# A nanobody against a viral-metagenome 8-oxo-dGTP diphosphatase

The target, an 8-oxo-dGTP diphosphatase from a viral metagenome: MKVACGIMFDNANKILMGLRSDKGQNPNFWEFPGGKCEANETLEDCLHREWMEELNLKIKIEKLLHVSKSEDIECYFFIGKILDLGNLHVNVHQYVSFYDIEQLNQIRLFEDDRNIIPLLKN

The starting nanobody: QVQLVESGGGLVQAGGSLRLSCAASGSTSSINAMGWYRQAPGKQRDFLAVINKRGGSVYADSVKGRFTISRDNAKNTAYLQMNSLKVEDTAVYYCAARVLTEDSVRYWGQGTQVTVSS

This is the structural model for those sequences.
């Protein structure tokens, strides 16, 4: 199963993070927003679709940063920018917040997401 | 709990236009987004466009500028306006709906055939 995740910066170089719903699987973790690829869509199409569905945001994908493989899941972490932050509407997360890279160490993340933080500090 | 029915497919000459409709029924108040995909013979299903309930949309590069997705929330219906059709647009076109439940379930229609002749 392939999952696309977005590490998307605003104009102040902060990263948008979403707090997962308190219901369903893996509640109350902060995540880089994204989701499962559907059908034969490309990973970039998946990420554009997921960000529009979840946040009502258009993004510009700049590069693939990292691929994490765990059991049957492959997570693809893309870096990019948010194009239209004024259109933000939170559809699936409890909250979203914007964090500096250093602040990410202080919030509850999945292990694979936490492993991304050192890669952002170049 | 959501059923999707596509309509509007058919035979059209290259350069022509066609409008597809996708009517949703059942638990439609929970639908967050509706989208269109297509599957050509011998190929895997490709993403085309998505529209959320606020009107925000995203398109695949292959159809950008030619295809337009729209949505009538009162009728729980999504539309795909397809202009400047090419033979390579020949495919079965599928509607999909994302439902805002605990694990974000996606429902699929059965598809409608679009055939573009030269």
């Amino acid at each position: 199963m392939k999952v696309a995740c977005g590490i998307m910066f605003d104009n102040a170089n902060k990263i948008l993070m979403g707090l997962r719903s308190d219901k369903g699987q893996n509640p109350n973790f902060w995540e880089f927003p994204g989701g499962k690829c559907e059908a034969n869509e490309t990973l970039e199409d998946c990420l554009h679709r997921e960000w529009m569905e979840e946040l009502n945001l258009k993004i510009k994908i700049e590069k693939l940063l990292h691929v994490s493989k765990s059991e049957d899941i492959e997570c693809y972490f893309f870096i990019g920018k948010i194009l239209d932050l004024g259109n933000l509407h939170v559809n699936v997360h409890q909250y979203v917040s914007f964090y500096d890279i250093e602040q990410l160490n202080q919030i509850r993340l999945f292990e694979d997401d936490r492993n991304i933080i050192p890669l952002l500090k170049n | 709990q959501v059923q999707l029915v596509e309509s509007g497919g058919g035979l059209v000459q290259a350069g022509g236009s066609l409008r597809l409709s996708c009517a949703a029924s059942g638990s439609t108040s929970s639908i967050n987004a509706m989208g269109w995909y297509r599957q050509a013979p011998g190929k895997q299903r490709d993403f085309l466009a998505v529209i959320n309930k606020r009107g925000g949309s995203v398109y695949a590069d292959s159809v950008k500028g030619r295809f337009t997705i729209s949505r009538d929330n009162a009728k729980n219906t999504a539309y795909l306006q397809m202009n400047s059709l090419k033979v390579e647009d020949t495919a079965v076109y599928y509607c999909a709906a994302r439902v805002l439940t605990e694990d974000s379930v996606r429902y699929w229609g059965q598809g409608t055939q679009v055939t573009v002749s030269s």

The site centers on a helical stretch of the target carrying Asp45, His48, Arg49, Glu50, Met52, Glu53 and Glu54, with Asn56 just beyond. Around it lie target loops bearing Ser21 to Gln25, Glu38 to Glu41, and His89 to Val92. The nanobody meets this largely acidic surface with its three CDRs and part of its framework. Numbering runs sequentially along each chain, without an antibody scheme.

Each step alters the best design so far, the baseline, and is compared with it. All structures and outcomes here are model predictions, untested by experiment.

## CDR3 and the helical glutamates

The first step is R98H, in CDR3, and the predicted interface is far poorer than the baseline's. The binder's Arg98 forms salt bridges with the target's Glu50, Glu53 and Glu54, whereas histidine only rests against Glu53. Shorter and mostly neutral, it probably cannot serve that cluster, and small gains elsewhere, including a hydrogen bond from the binder's Asp46 to the target's Asn40, do not compensate.

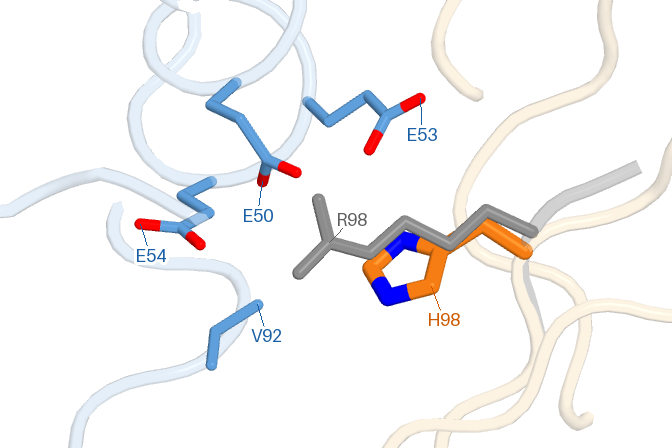
R98H beside the target's Glu50, Glu53, Glu54 and Val92, with the old side chain gray, the new one orange and target residues blue. Here and below, any dashes link polar atoms that lie close in one sampled model; the text goes by what most predictions agree on, which may be fewer bonds.

Next, R98Y is paired with L100F, also in CDR3, and predicted binding deteriorates sharply. The variant has no reliable placement, so its contacts cannot be read. The binder's Leu100 only grazes the target's Asn91 and Val92, making the loss of the arginine's charge the likelier cause, though the pair cannot be separated here.

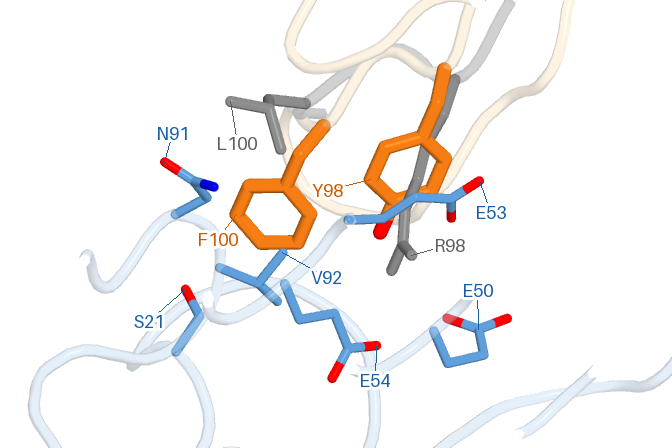
R98Y and L100F with the target's Ser21, Glu50, Glu53, Glu54, Asn91 and Val92.

## CDR2 and its neighboring loops

With N52M in CDR2 and L100T in CDR3, recognition of the target is expected to weaken. The binder's Asn52 hydrogen-bonds to the target's Met52 backbone and to Asn56; methionine trades those bonds for packing against the target's Met52 and Glu53. The new threonine stays as peripheral as the leucine, and the binder's Val50 loses its packing on the target's Arg49. The missing hydrogen bonds are a plausible cause, but neither substitution is tested alone.

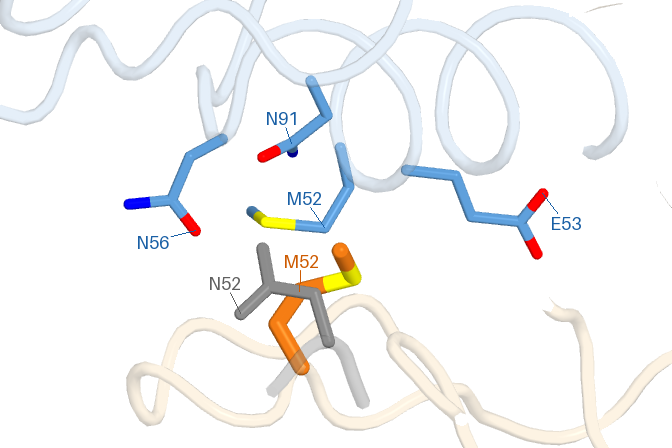
N52M with the target's Met52, Glu53, Asn56 and Asn91.

The variant combining A33N in CDR1 with N52Y is predicted to be a much weaker binder and cannot be placed with confidence. In the baseline, the binder's Ala33 lies against the target's Glu53, close to the hydrogen bonds made by the binder's Asn52. Both replacements are bulkier, and either could crowd the helix.

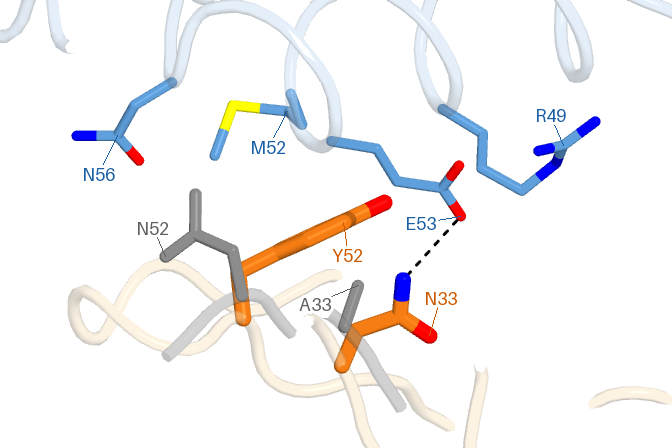
N52Y and A33N with the target's Arg49, Met52, Glu53 and Asn56.

For R54I, in CDR2, the modelled interface is better than the baseline's. The binder's arginine packs against the target's His89 and hydrogen-bonds to it. Isoleucine gives up the bond but touches both His89 and Asn56 of the target. This spot seems to suit a compact, branched hydrophobe better than a long, flexible cation. R54I is carried forward.

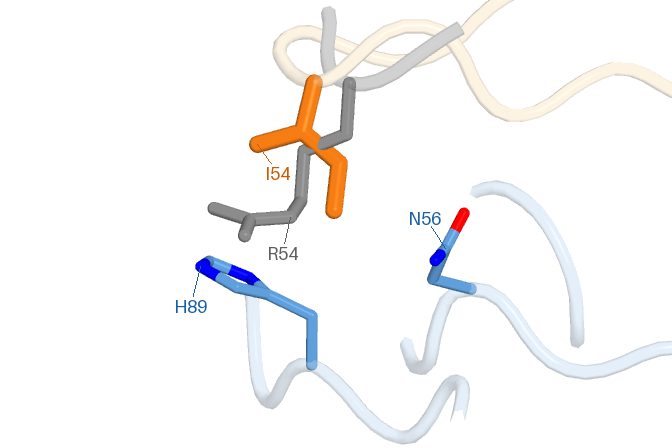
R54I with the target's Asn56 and His89.

K53Q in CDR2 and D103N in CDR3 come together, and predicted binding improves. Neither original side chain holds a steady contact. The new glutamine brushes the target's Asn91, and the new asparagine brushes its Gly24 and Gln25. Neutral amides may suit these polar edges, but such light contacts hardly explain the gain or divide the credit. Both join the baseline.

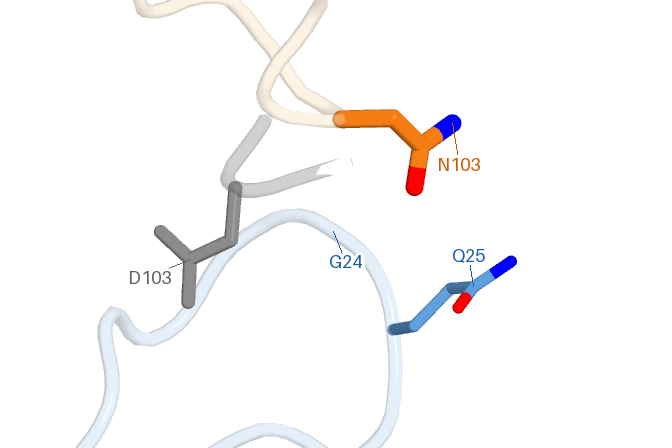
D103N with the target's Gly24 and Gln25, the old binder laid onto the new pose.

If N32L in CDR1 is made along with N52K, recognition is expected to fall steeply. The binder's Asn32 only skims the target's Glu53 and Asn91 in this baseline, while its Asn52 still makes the bonds to the target's Met52 and Asn56. No dependable pose emerges. Lysine may be a poor geometric substitute for the short amide, although the leucine could share the blame.

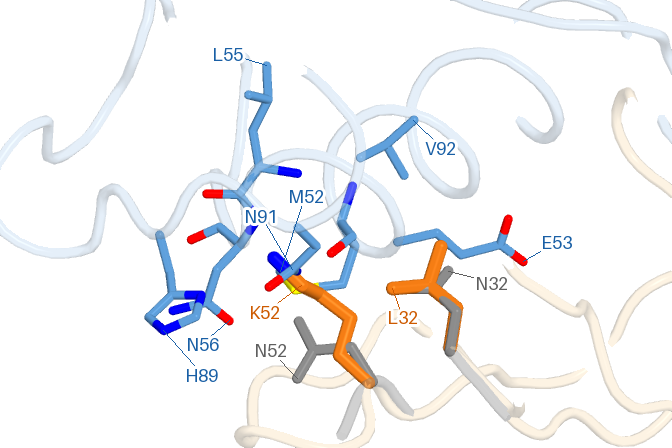
N52K and N32L laid onto the earlier design's pose, with the target's Met52, Glu53, Leu55, Asn56, His89, Asn91 and Val92.

## The arginines of CDR3

The R106H variant, altered near the end of CDR3, is predicted to be the weaker binder. The binder's Arg106 bridges the target's Glu38 and Glu53, at the price of lying near its like-charged Arg49. Histidine keeps the packing on Glu38 and hydrogen-bonds to Glu38 and Arg49, but loses both salt bridges. Apparently those bridges are worth more than relief from the repulsion.

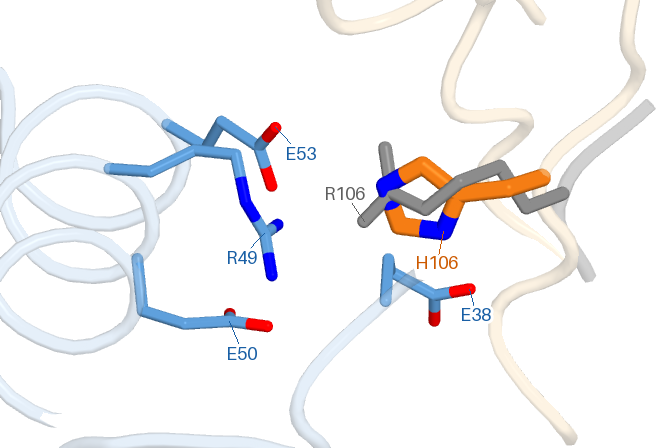
R106H with the target's Glu38, Arg49, Glu50 and Glu53.

With R98Y and R106Y together, the computed interface falls far below the baseline's, and the nanobody has no convincing position on the target. The two arginines supply the salt bridges to the target's Glu38, Glu50, Glu53 and Glu54. Tyrosine can donate a hydrogen bond, but it presumably cannot stand in for their positive charge.

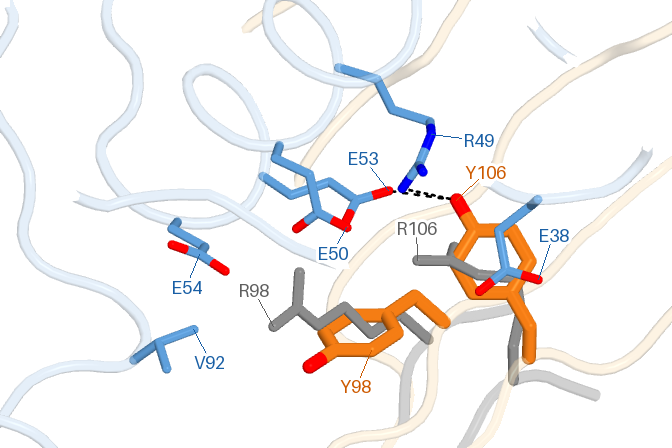
R106Y and R98Y with the target's Glu38, Arg49, Glu50, Glu53, Glu54 and Val92.

## Along the target helix

G56I, in CDR2, makes predicted binding much worse. The binder's Gly56 is only lightly in touch with the target's Met52 and Asn56, yet the isoleucine variant yields no trustworthy pose. There may be little room here, or the CDR2 turn may need a backbone conformation that glycine adopts most easily. A position with few contacts can still be sensitive.

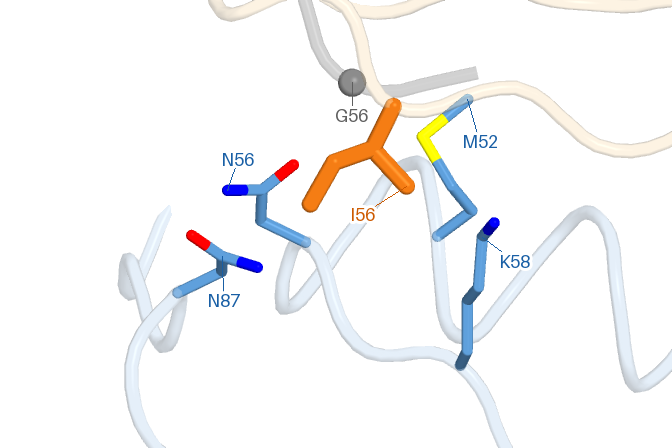
G56I with the target's Met52, Asn56, Lys58 and Asn87.

Should A33V be made in CDR1, recognition is predicted to deteriorate greatly. Valine packs on the target's Glu53 just as alanine does, and the changes appear elsewhere. The binder's Tyr37 loses its hydrogen bond to the target's Arg49, while its Arg45 and Val50 lose their packing on the target's Ala39 and Met52, respectively. The binder's Asp61 also comes near the target's like-charged Asp45. Two extra methyl groups seem enough to shift how the whole nanobody sits.

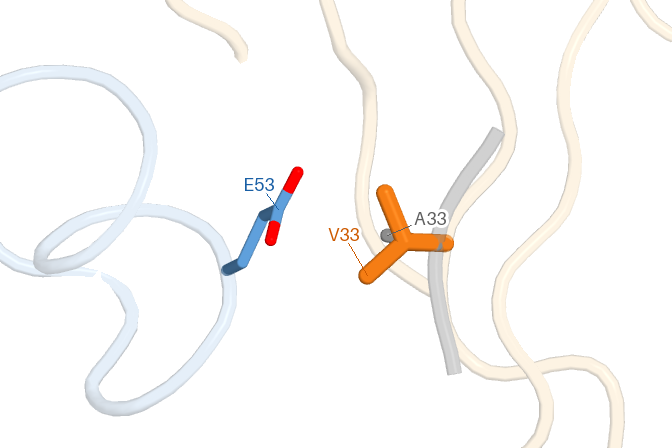
A33V with the target's Glu53.

The R98D variant, back in CDR3, is expected to bind far more weakly, and its placement is unresolved. A short carboxylate replaces the arginine that pairs with the target's Glu50, Glu53 and Glu54. In the baseline pose, this would probably turn attraction into repulsion.

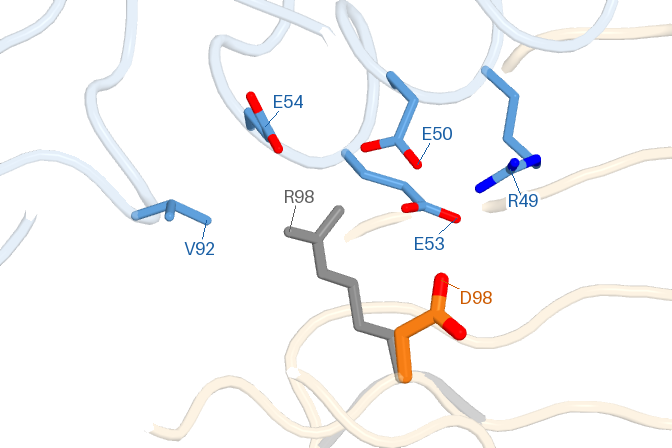
R98D laid onto the earlier design's pose, with the target's Arg49, Glu50, Glu53, Glu54 and Val92.

For V50L with N52A, at the start of CDR2, the predicted interface is much poorer, with no credible pose. In the baseline, the binder's Val50 fits against the target's Arg49, Met52 and Glu53. Leucine changes the shape of that contact, while alanine cannot make the side-chain hydrogen bonds available to the binder's Asn52. Either could account for the result.

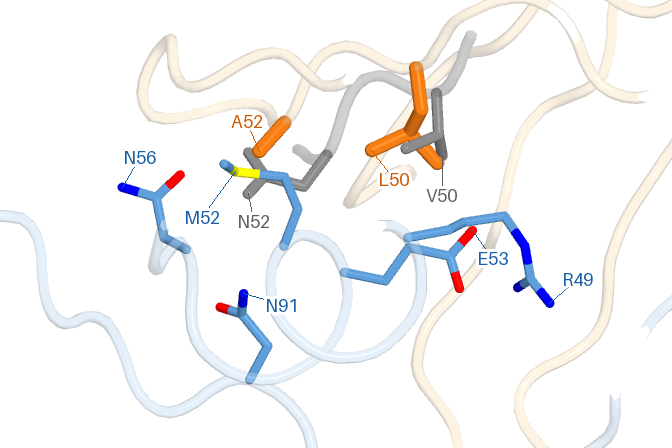
V50L and N52A with the target's Arg49, Met52, Glu53, Asn56 and Asn91.

A33K in CDR1 is combined with R98Y in CDR3, and predicted binding drops heavily. Both original residues touch the target's Glu53, and the variant cannot be docked reliably. One might expect lysine to restore the charge lost with the arginine, but there is no sign of rescue, perhaps because it occupies a position where even valine appears too large.

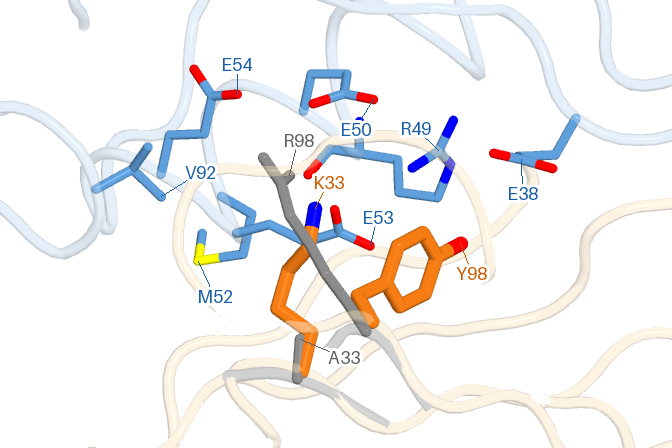
R98Y and A33K laid onto the earlier design's pose, with the target's Glu38, Arg49, Glu50, Met52, Glu53, Glu54 and Val92.

## The flanking loops and the helix between them

With L100F and E102G at the tip of CDR3, recognition is expected to improve. The binder's Leu100 packs on the target's Val92 in this baseline, and phenylalanine keeps that contact while reaching its Ser21. Glycine, like the glutamate it replaces, only skirts the target loop around Lys23 and Gly24. The binder's Asn103, however, now packs against the target's Gly24 and hydrogen-bonds to its Gln25 backbone. A larger ring and a more pliable loop may together let CDR3 settle closer, though neither is isolated. Both substitutions are carried forward.

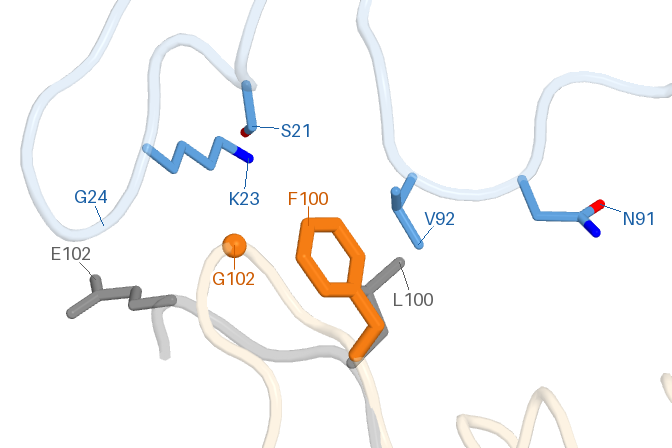
L100F and E102G with the target's Ser21, Lys23, Gly24, Asn91 and Val92.

The I54V variant, in CDR2, is predicted to bind about as well as the baseline. Valine packs against the target's Asn56 and His89 just as isoleucine does, suggesting that the extra carbon adds little. The baseline keeps isoleucine.

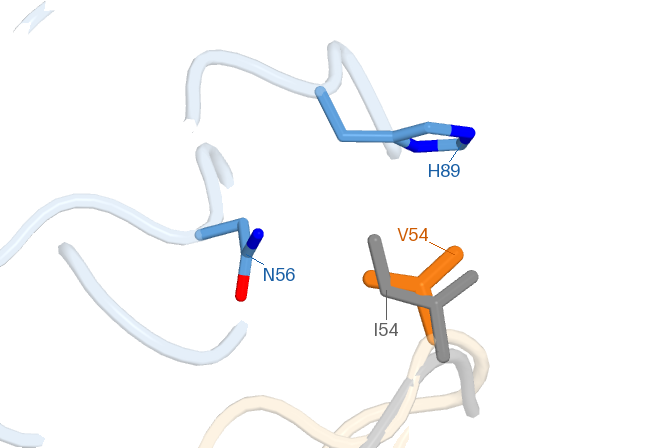
I54V with the target's Asn56 and His89.

For V50W with N52Q, both in CDR2, the modelled interface is far worse, and no pose is well supported. Tryptophan brings a large ring to where valine fits against the target's Arg49, Met52 and Glu53. Glutamine preserves the amide but extends it by one carbon, which could misalign the bonds to the target's Met52 and Asn56. Their separate effects are unknown.

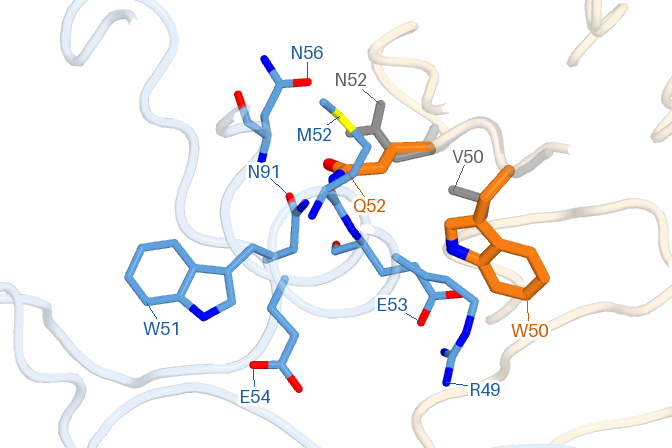
N52Q and V50W laid onto the earlier design's pose, with the target's Arg49, Trp51, Met52, Glu53, Glu54, Asn56 and Asn91.

G56S in CDR2 comes with G102A in CDR3, and predicted binding declines severely. Serine actually gains packing on the target's Met52 and a hydrogen bond to its Asn56, while alanine stays marginal beside its Lys23 and Gly24. The binder's Val58 shifts from the target's Lys58 to its His48, and the binder's Asn103 loses its packing on the target's Gly24. These changes hardly explain so large a drop; strain from replacing either glycine is one possibility.

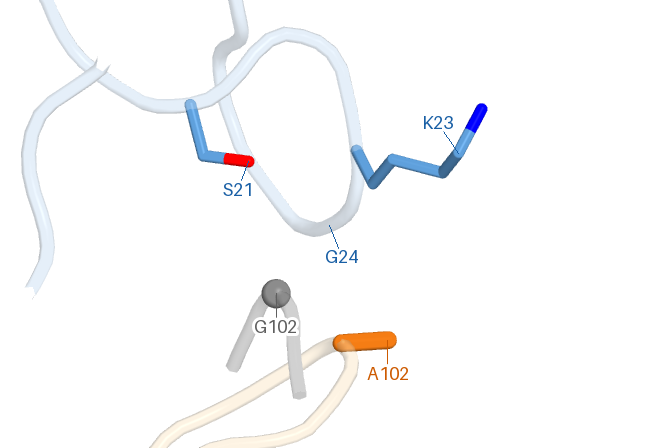
G102A with the target's Ser21, Lys23 and Gly24.

If R98Y is made on its own in CDR3, recognition is expected to weaken greatly. Tyrosine packs against the target's Glu53 and Val92, but the salt bridges to its Glu50, Glu53 and Glu54 vanish, and the binder's Asn103 stops packing on the target's Gly24. Aromatic packing seems a poor exchange for charge here. This also suggests that R98Y could have sufficed to spoil the earlier pairs containing it, including the one with L100F.

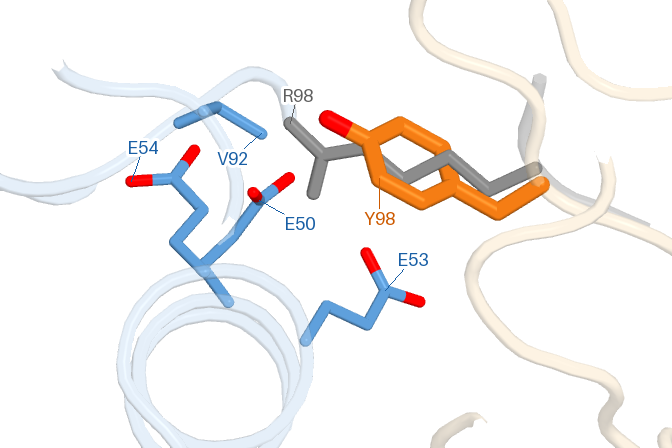
R98Y with the target's Glu50, Glu53, Glu54 and Val92.

## What this target wants

The best design carries K53Q, R54I, L100F, E102G and D103N. It is predicted to bind far better than the starting nanobody, with a confidently modelled interface.

Its sequence is: QVQLVESGGGLVQAGGSLRLSCAASGSTSSINAMGWYRQAPGKQRDFLAVINQIGGSVYADSVKGRFTISRDNAKNTAYLQMNSLKVEDTAVYYCAARVFTGNSVRYWGQGTQVTVSS

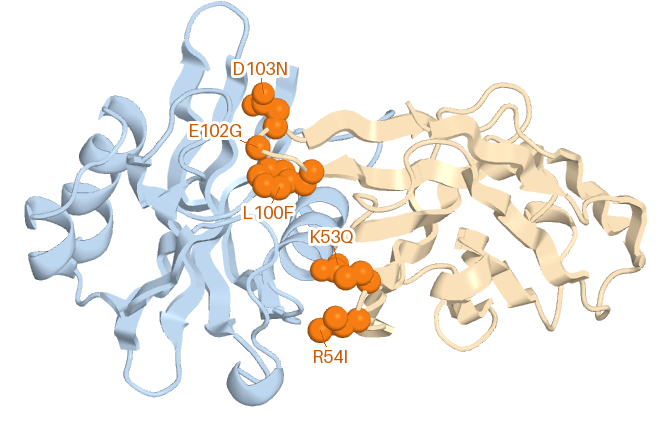
The whole final complex, with the target pale blue, the binder pale orange and the side chains that differ from the start as orange spheres.

The predictions favor arginine at binder positions 98 and 106, facing the target's Glu38, Glu50, Glu53 and Glu54. They also favor a close fit along the helix, with alanine at binder position 33 and glycine at 56. The binder's Val50 and Asn52 are best retained for their packing and hydrogen bonds, although they were only changed alongside other residues. The framework's Tyr37, Gln44, Arg45 and Phe47 meet the target's Glu38 to Asn40, Asp45 and Arg49, but were never varied.

The predicted gains lie around the rim. Binder position 54 suits isoleucine or valine against the target's Asn56 and His89. Two further gains come as pairs in the binder: Phe100, against the target's Ser21 and Val92, with Gly102; and Gln53 with Asn103, whose final hydrogen bonds reach the target's Asn91 and the backbone of its Gln25. The models argue against removing or reversing the positive charge opposite the glutamates, and against adding bulk where the binder already lies close to the helix.